# Designing a nanobody against archaeal ribosomal protein S8

The site on archaeal 30S ribosomal protein S8 poses a problem of mixed chemistry. Its helices, strands and loops place nonpolar side chains beside lysines and glutamate, so a binder must cover greasy surface without stranding charged groups away from water. All structures and outcomes here are computed predictions, untested by experiment.

Target sequence: MTMNNPLASVLSKLQNAQRLGSSEITTKSNSKVIRAVLAIMQENGYIASFSETEDRKGNLLTLKLSGMLNKTGVVTPNFTVKAGNFEMFEKRYLPAKDFGVLIVTTSKGMMTHKQAKEQKLGGKIVAYAY

Starting nanobody: QVQLQESGGGLVAAGGSLRLSCAASGNTSIIRHTGWYRQAPGKERELVASIDSAGGTDYADSVKGRFTISRDNAKNTVYLAMASLKPEDTAVYYCAAARGYLPYDQLRDPSAWNYWGQGTQVTVSS

Residues are numbered sequentially along each chain, not by an antibody scheme. The starting nanobody meets the target mainly through CDR3. Each step is compared with the parent sequence, meaning the best design up to that point.

## 1. Asn114→Thr

Asn114→Thr in CDR3 is predicted to boost binding. The asparagine grazes target Lys108 and Gln119, while threonine grazes only Lys108. No new contact explains the gain. The mutation is carried forward into the parent sequence.

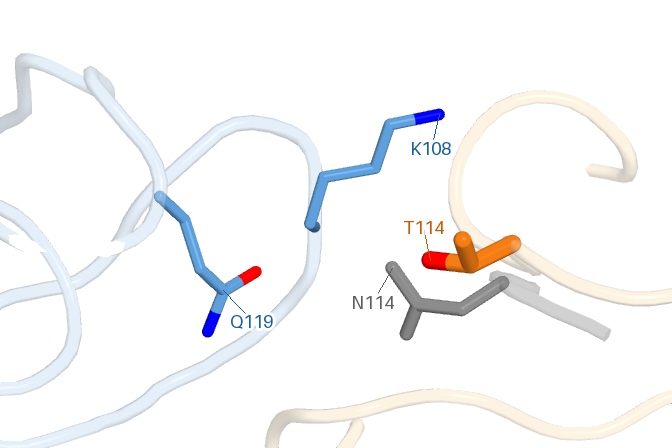
Asn114→Thr near target Lys108 and Gln119, with the old side chain in gray, the new one in orange and target residues in blue. The close-ups each come from a single predicted structure, whose polar contacts are dashed; some don't hold up in repeat predictions, and the text doesn't count them.

## 2. Asp58→Gly + Tyr104→Trp

Asp58→Gly + Tyr104→Trp is predicted to diminish binding. In CDR2, glycine gives up the aspartate's salt bridge to target Lys32. In CDR3, tryptophan rests against that lysine, which the tyrosine only skims, but binder Pro103 stops packing there. The lost charge pair may outweigh the added aromatic contact, though neither mutation is tested alone. Both are dropped.

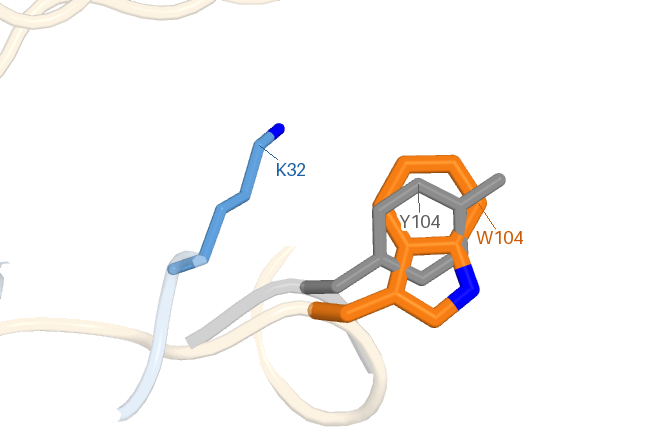
Tyr104→Trp beside target Lys32.

## 3. Tyr101→Lys

Tyr101→Lys is predicted to destabilize the complex severely. This CDR3 tyrosine lies against target Ala36, Ala39 and Ile40, and its backbone hydrogen-bonds to that of target Met110. With lysine, the nanobody cannot be placed reliably. A flexible, charged chain is probably a poor substitute for a ring on this nonpolar helix face. The parent sequence stands.

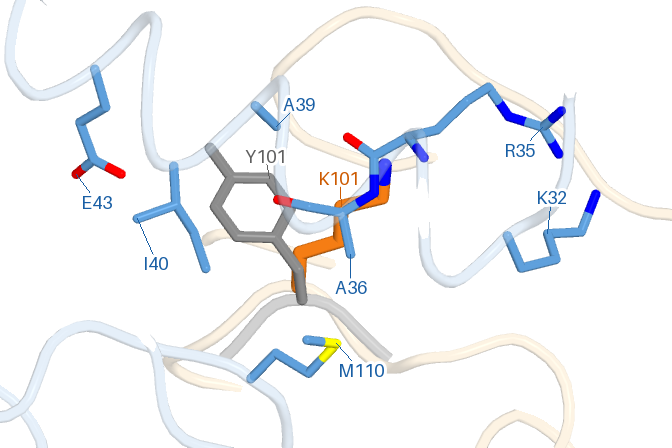
Tyr101→Lys laid onto the parent's pose, near target Ala36, Ala39, Ile40, Glu43 and Met110.

## 4. Arg32→Leu + Tyr104→Phe

Arg32→Leu + Tyr104→Phe is predicted to be highly damaging and is discarded. In the parent sequence, CDR1 Arg32 forms a salt bridge with target Glu43, while binder Tyr104 only brushes target Lys32. Leucine cannot pair with a carboxylate, a plausible cause, but the variant has no dependable pose and the two effects cannot be separated.

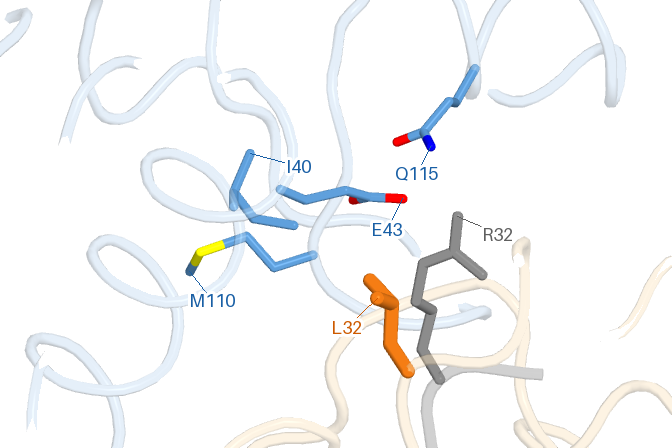
Arg32→Leu with target Ile40, Glu43, Met110 and Gln115.

## 5. Asp58→Leu + Arg99→Glu

Asp58→Leu + Arg99→Glu is predicted to diminish binding sharply. Binder Asp58 pairs with target Lys32, and CDR3 Arg99 leans on target Gln119. The variant's placement is uncertain. It removes a partner for the lysine and may bring an acid near target Glu118, and either could be costly. Neither mutation is kept.

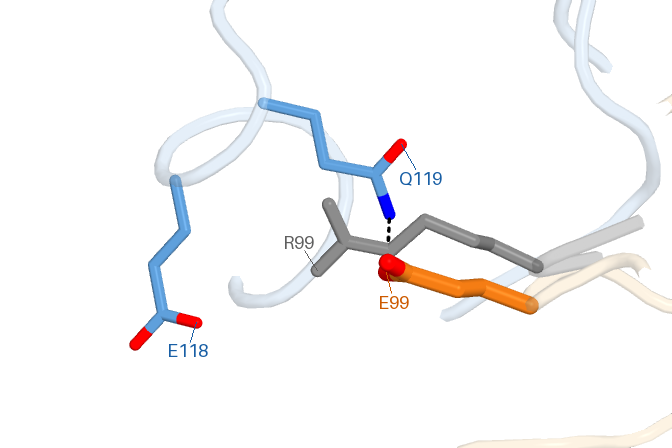
Arg99→Glu near target Glu118 and Gln119.

## 6. Asp58→Phe + Leu102→Val

Asp58→Phe + Leu102→Val is predicted to destabilize the complex greatly, so the parent sequence stays. Phenylalanine cannot replace the aspartate's salt bridge to target Lys32. Valine shortens a CDR3 side chain that lightly touches target Lys108 and Gly109. No trustworthy arrangement emerges to show which change matters more.

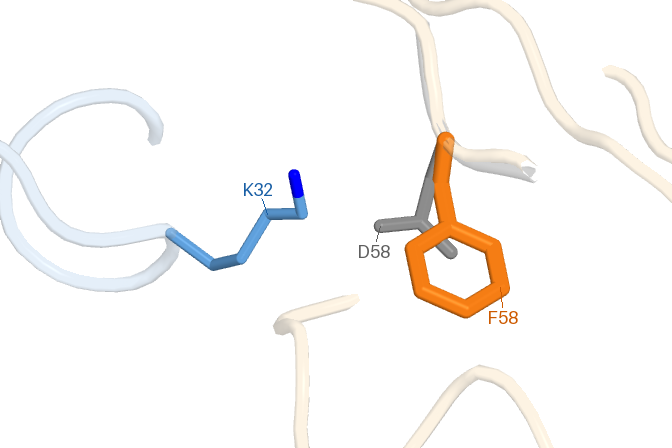
Asp58→Phe superimposed on the parent's pose beside target Lys32.

## 7. Arg32→Ala + Gly100→Asp

Arg32→Ala + Gly100→Asp is predicted to be severely damaging. Alanine removes the charge that pairs with target Glu43. CDR3 Gly100 skims the target from Lys108 to Met111, where an aspartate may lack room. Both explanations are tentative because the variant cannot be positioned with confidence. The pair is set aside.

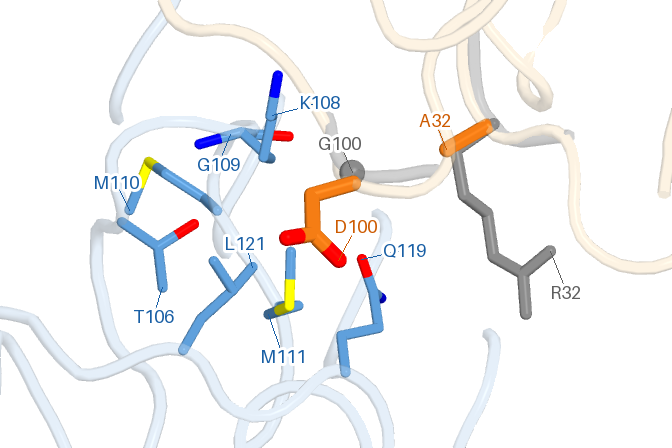
Arg32→Ala + Gly100→Asp laid onto the parent's pose, with target residues including Lys108, Gly109, Met110 and Met111.

## 8. Pro103→Leu + Thr114→Ser

Pro103→Leu + Thr114→Ser, both in CDR3, is predicted to boost binding strongly. Leucine keeps the proline's packing against target Lys32 and Val33 but leaves target Met110. Serine, like threonine, just brushes target Lys108. Meanwhile, binder Tyr101 gains packing against target Glu43. Replacing the rigid proline may let the loop settle better, although the serine could also contribute. Both enter the parent sequence.

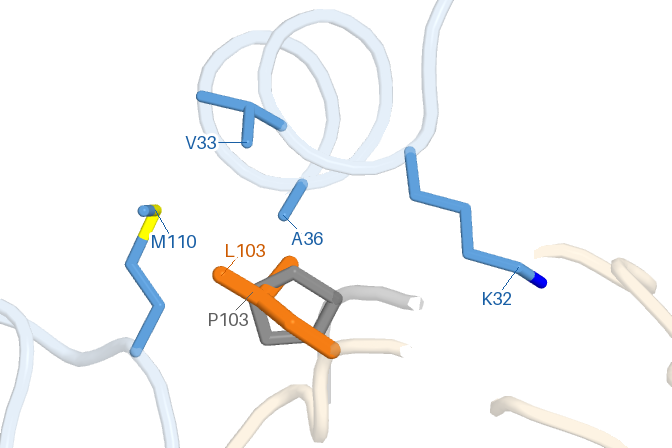
Pro103→Leu among target Lys32, Val33, Ala36 and Met110.

## 9. Tyr101→Arg

Tyr101→Arg is predicted to diminish binding drastically. The tyrosine now covers target Ala36, Ala39, Ile40 and Glu43 and hydrogen-bonds to that glutamate. Arginine could in principle pair with the acid, yet it yields no reliable pose. This suggests that complementary charge cannot replace the ring's fit, and tyrosine stays.

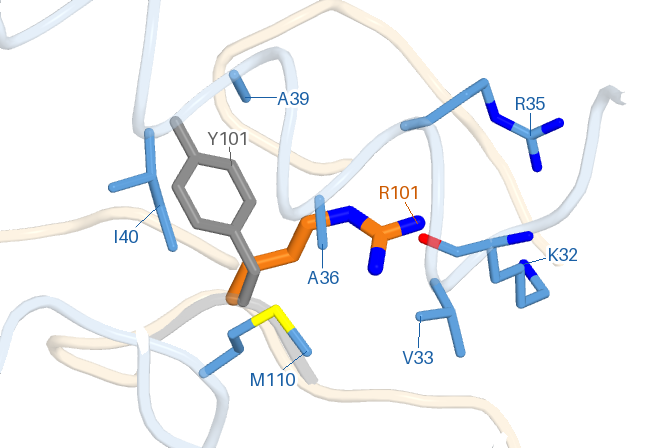
Tyr101→Arg overlaid on the parent's pose, near target Arg35, Ala36, Ala39, Ile40 and Met110.

## 10. Ala54→Ser + Tyr101→Asn

Ala54→Ser + Tyr101→Asn is predicted to be very damaging. In CDR2, serine makes fuller contact with target Phe50 than alanine does. Asparagine retains the backbone bond to target Met110 but packs only against target Ala36, losing the hydrogen bond to target Glu43. Binder Arg32 also stops packing against that glutamate. Reduced coverage of the helix is the likelier cause, and neither change is retained.

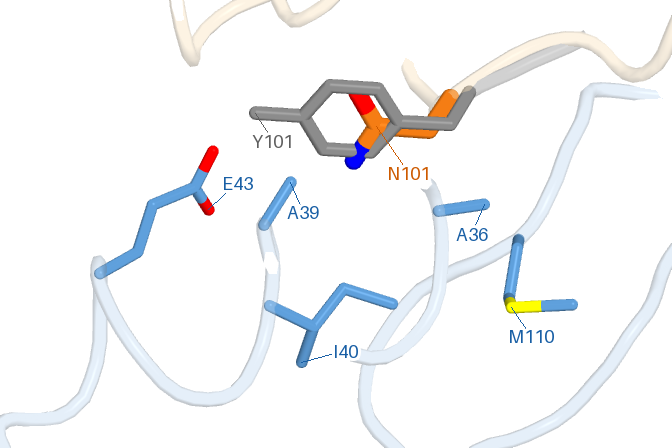
Tyr101→Asn facing target Ala36, Ala39, Ile40, Glu43 and Met110.

## 11. Tyr101→Gln + Leu107→Gln

Tyr101→Gln + Leu107→Gln is predicted to destabilize the complex markedly and is dropped. Binder Gln101 keeps the backbone bond and reaches target Ala36, Ile40 and Met110, but loses the tyrosine's contacts with target Ala39 and Glu43. Further along CDR3, Gln107 lacks the leucine's faint contact with target Lys32. An amide appears unable to stand in for the tyrosine, though the second mutation may share the cost.

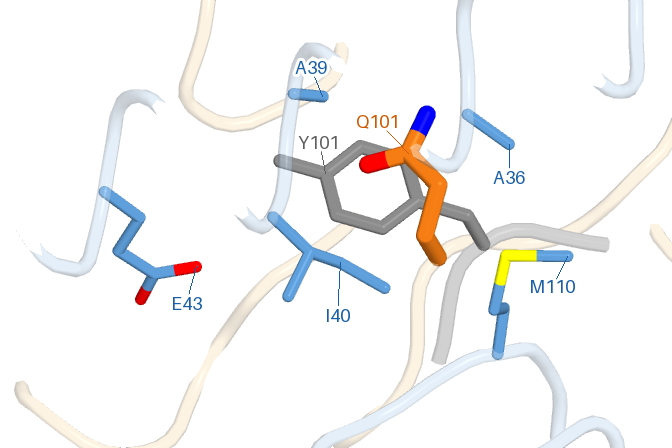
Tyr101→Gln with target Ala36, Ala39, Ile40, Glu43 and Met110.

## 12. His33→Glu + Tyr104→Glu

His33→Glu + Tyr104→Glu is predicted to stabilize the complex. Neither old side chain contacts the target consistently in the parent sequence. CDR1 Glu33 now forms a salt bridge with target Lys32, which CDR3 Glu104 grazes. The lysine also gains a salt bridge to binder Asp52 and a hydrogen bond to the backbone of binder Leu102, while losing its bridge to binder Asp58. This acidic surrounding plausibly suits its positive charge better. Both mutations are carried forward.

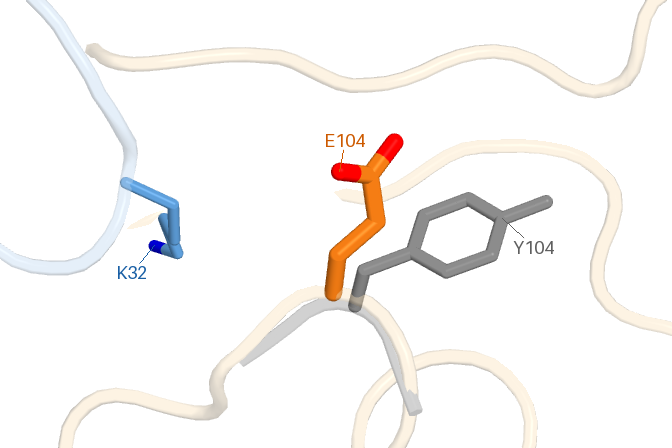
Tyr104→Glu beside target Lys32.

## 13. Leu102→Ile + Leu103→Ile

Leu102→Ile + Leu103→Ile is predicted to be damaging. Binder Ile102 keeps the backbone bond to target Lys32 and adds packing there. Binder Ile103 leaves that lysine, retains target Val33 and reaches target Thr105 and Met110. Binder Glu104 gains packing against the lysine and hydrogen bonds to the target backbone, but binder Asp52 loses its salt bridge. These added contacts do not explain the decline, and both leucines remain.

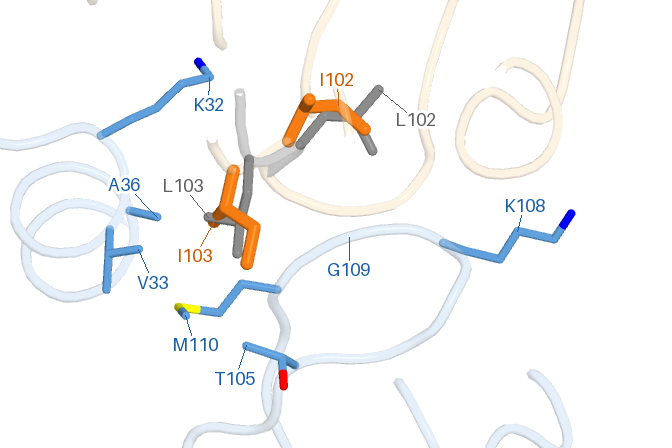
Leu102→Ile + Leu103→Ile with target residues including Lys32, Val33, Thr105 and Met110.

## 14. Leu102→Glu

Leu102→Glu is predicted to diminish binding greatly. The backbone bond to target Lys32 survives, but neighboring binder Leu103 no longer packs against that lysine. The contacts change little for so large a penalty. Another carboxylate may be costly to desolvate or may repel nearby binder acids. The parent sequence is unchanged.

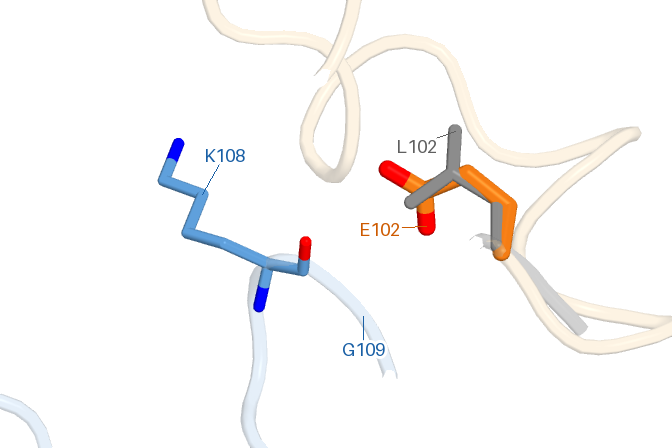
Leu102→Glu near target Lys108 and Gly109.

## 15. Ser111→Thr + Ala112→Ser

Ser111→Thr + Ala112→Ser is predicted to be tolerated, with no clear gain. CDR3 position 111 hydrogen-bonds to target Lys108 through its backbone with either side chain. Binder position 112 still skims target Ser107 and Lys108. The preserved contacts fit the neutral outcome, and the pair is not adopted.

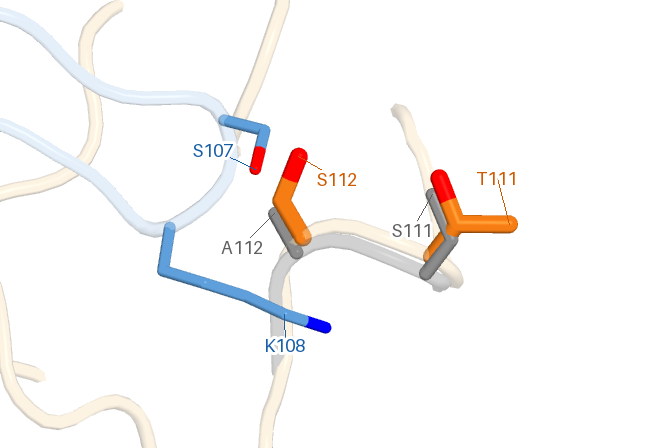
Ser111→Thr + Ala112→Ser beside target Ser107 and Lys108.

## 16. Ser53→Asn + Tyr101→Gly

Ser53→Asn + Tyr101→Gly is predicted to destabilize the complex severely. In CDR2, asparagine loses the serine's light touch on target Glu43. Glycine preserves only the backbone bond to target Met110, and binder Arg32 and Leu103 also lose packing. New contacts from binder Asp52 to target Arg35 and from binder Leu107 to target Lys32 do not compensate. The missing ring probably dominates, and the variant is discarded.

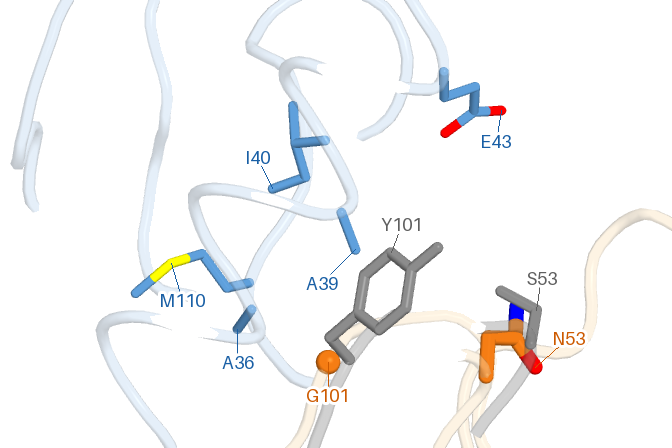
Ser53→Asn + Tyr101→Gly with target Ala36, Ala39, Ile40, Glu43 and Met110.

## 17. Asp52→Asn

Asp52→Asn in CDR2 is predicted to leave binding about the same. Target Lys32 loses its salt bridges to binder positions 52 and 33, along with its backbone bond to binder Leu102 and packing with binder Leu103, but gains packing with binder Leu107. The contacts do not explain why this costs so little, which suggests that this exact network is dispensable. The parent sequence keeps aspartate.

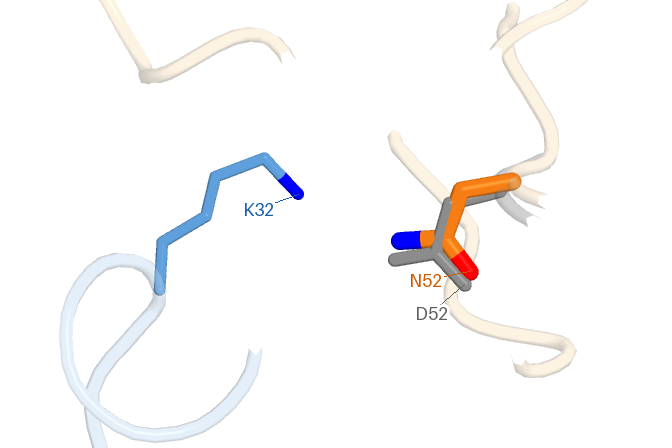
Asp52→Asn beside target Lys32.

## The resulting design

The best design comes from step 12 and is predicted to bind far better than the starting nanobody. It carries His33→Glu + Pro103→Leu + Tyr104→Glu + Asn114→Ser.

Final sequence: QVQLQESGGGLVAAGGSLRLSCAASGNTSIIRETGWYRQAPGKERELVASIDSAGGTDYADSVKGRFTISRDNAKNTVYLAMASLKPEDTAVYYCAAARGYLLEDQLRDPSAWSYWGQGTQVTVSS

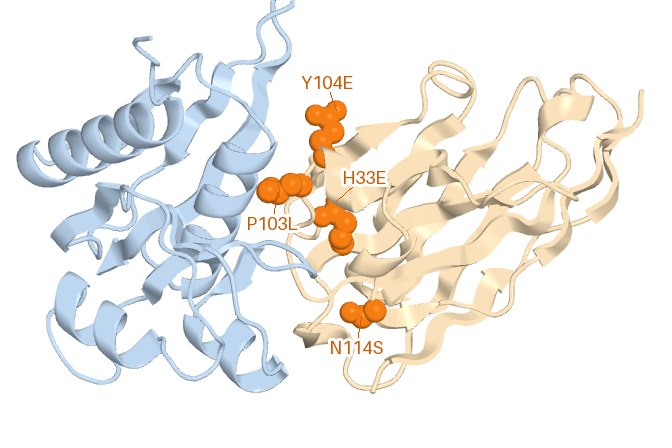
The whole final complex, with the target in pale blue, the binder in pale orange and side chains that differ from the start as orange spheres.

## What this target wants from a binder

Above all, the predictions favor tyrosine at binder position 101. It covers target Ala36, Ala39 and Ile40, hydrogen-bonds to target Glu43 and pairs with the backbone of target Met110. Every variant replacing it fares far worse, even when that backbone bond survives, although no other aromatic residue is tried.

They also favor complementary charges on either side: binder Arg32 against target Glu43, and acids around target Lys32. Binder Glu33 and Glu104 help as a pair, while binder position 52 accepts a neutral amide. Leucine is preferred at binder positions 102 and 103, the latter introduced together with Ser114. Completing the confidently modelled interface, binder Ala54 and Arg99 rest against target Phe50 and Gln119, and binder Gln106 and Ser111 hydrogen-bond to target Thr106 and Lys108, respectively.

The predictions argue against basic, amide or glycine replacements for binder Tyr101, glutamate at position 102, and paired isoleucines at 102 and 103. Variants altering binder Arg32, Asp58, Arg99 or Gly100 also fare poorly, but each carries a second mutation, so preserving those residues is a precaution rather than a demonstrated requirement.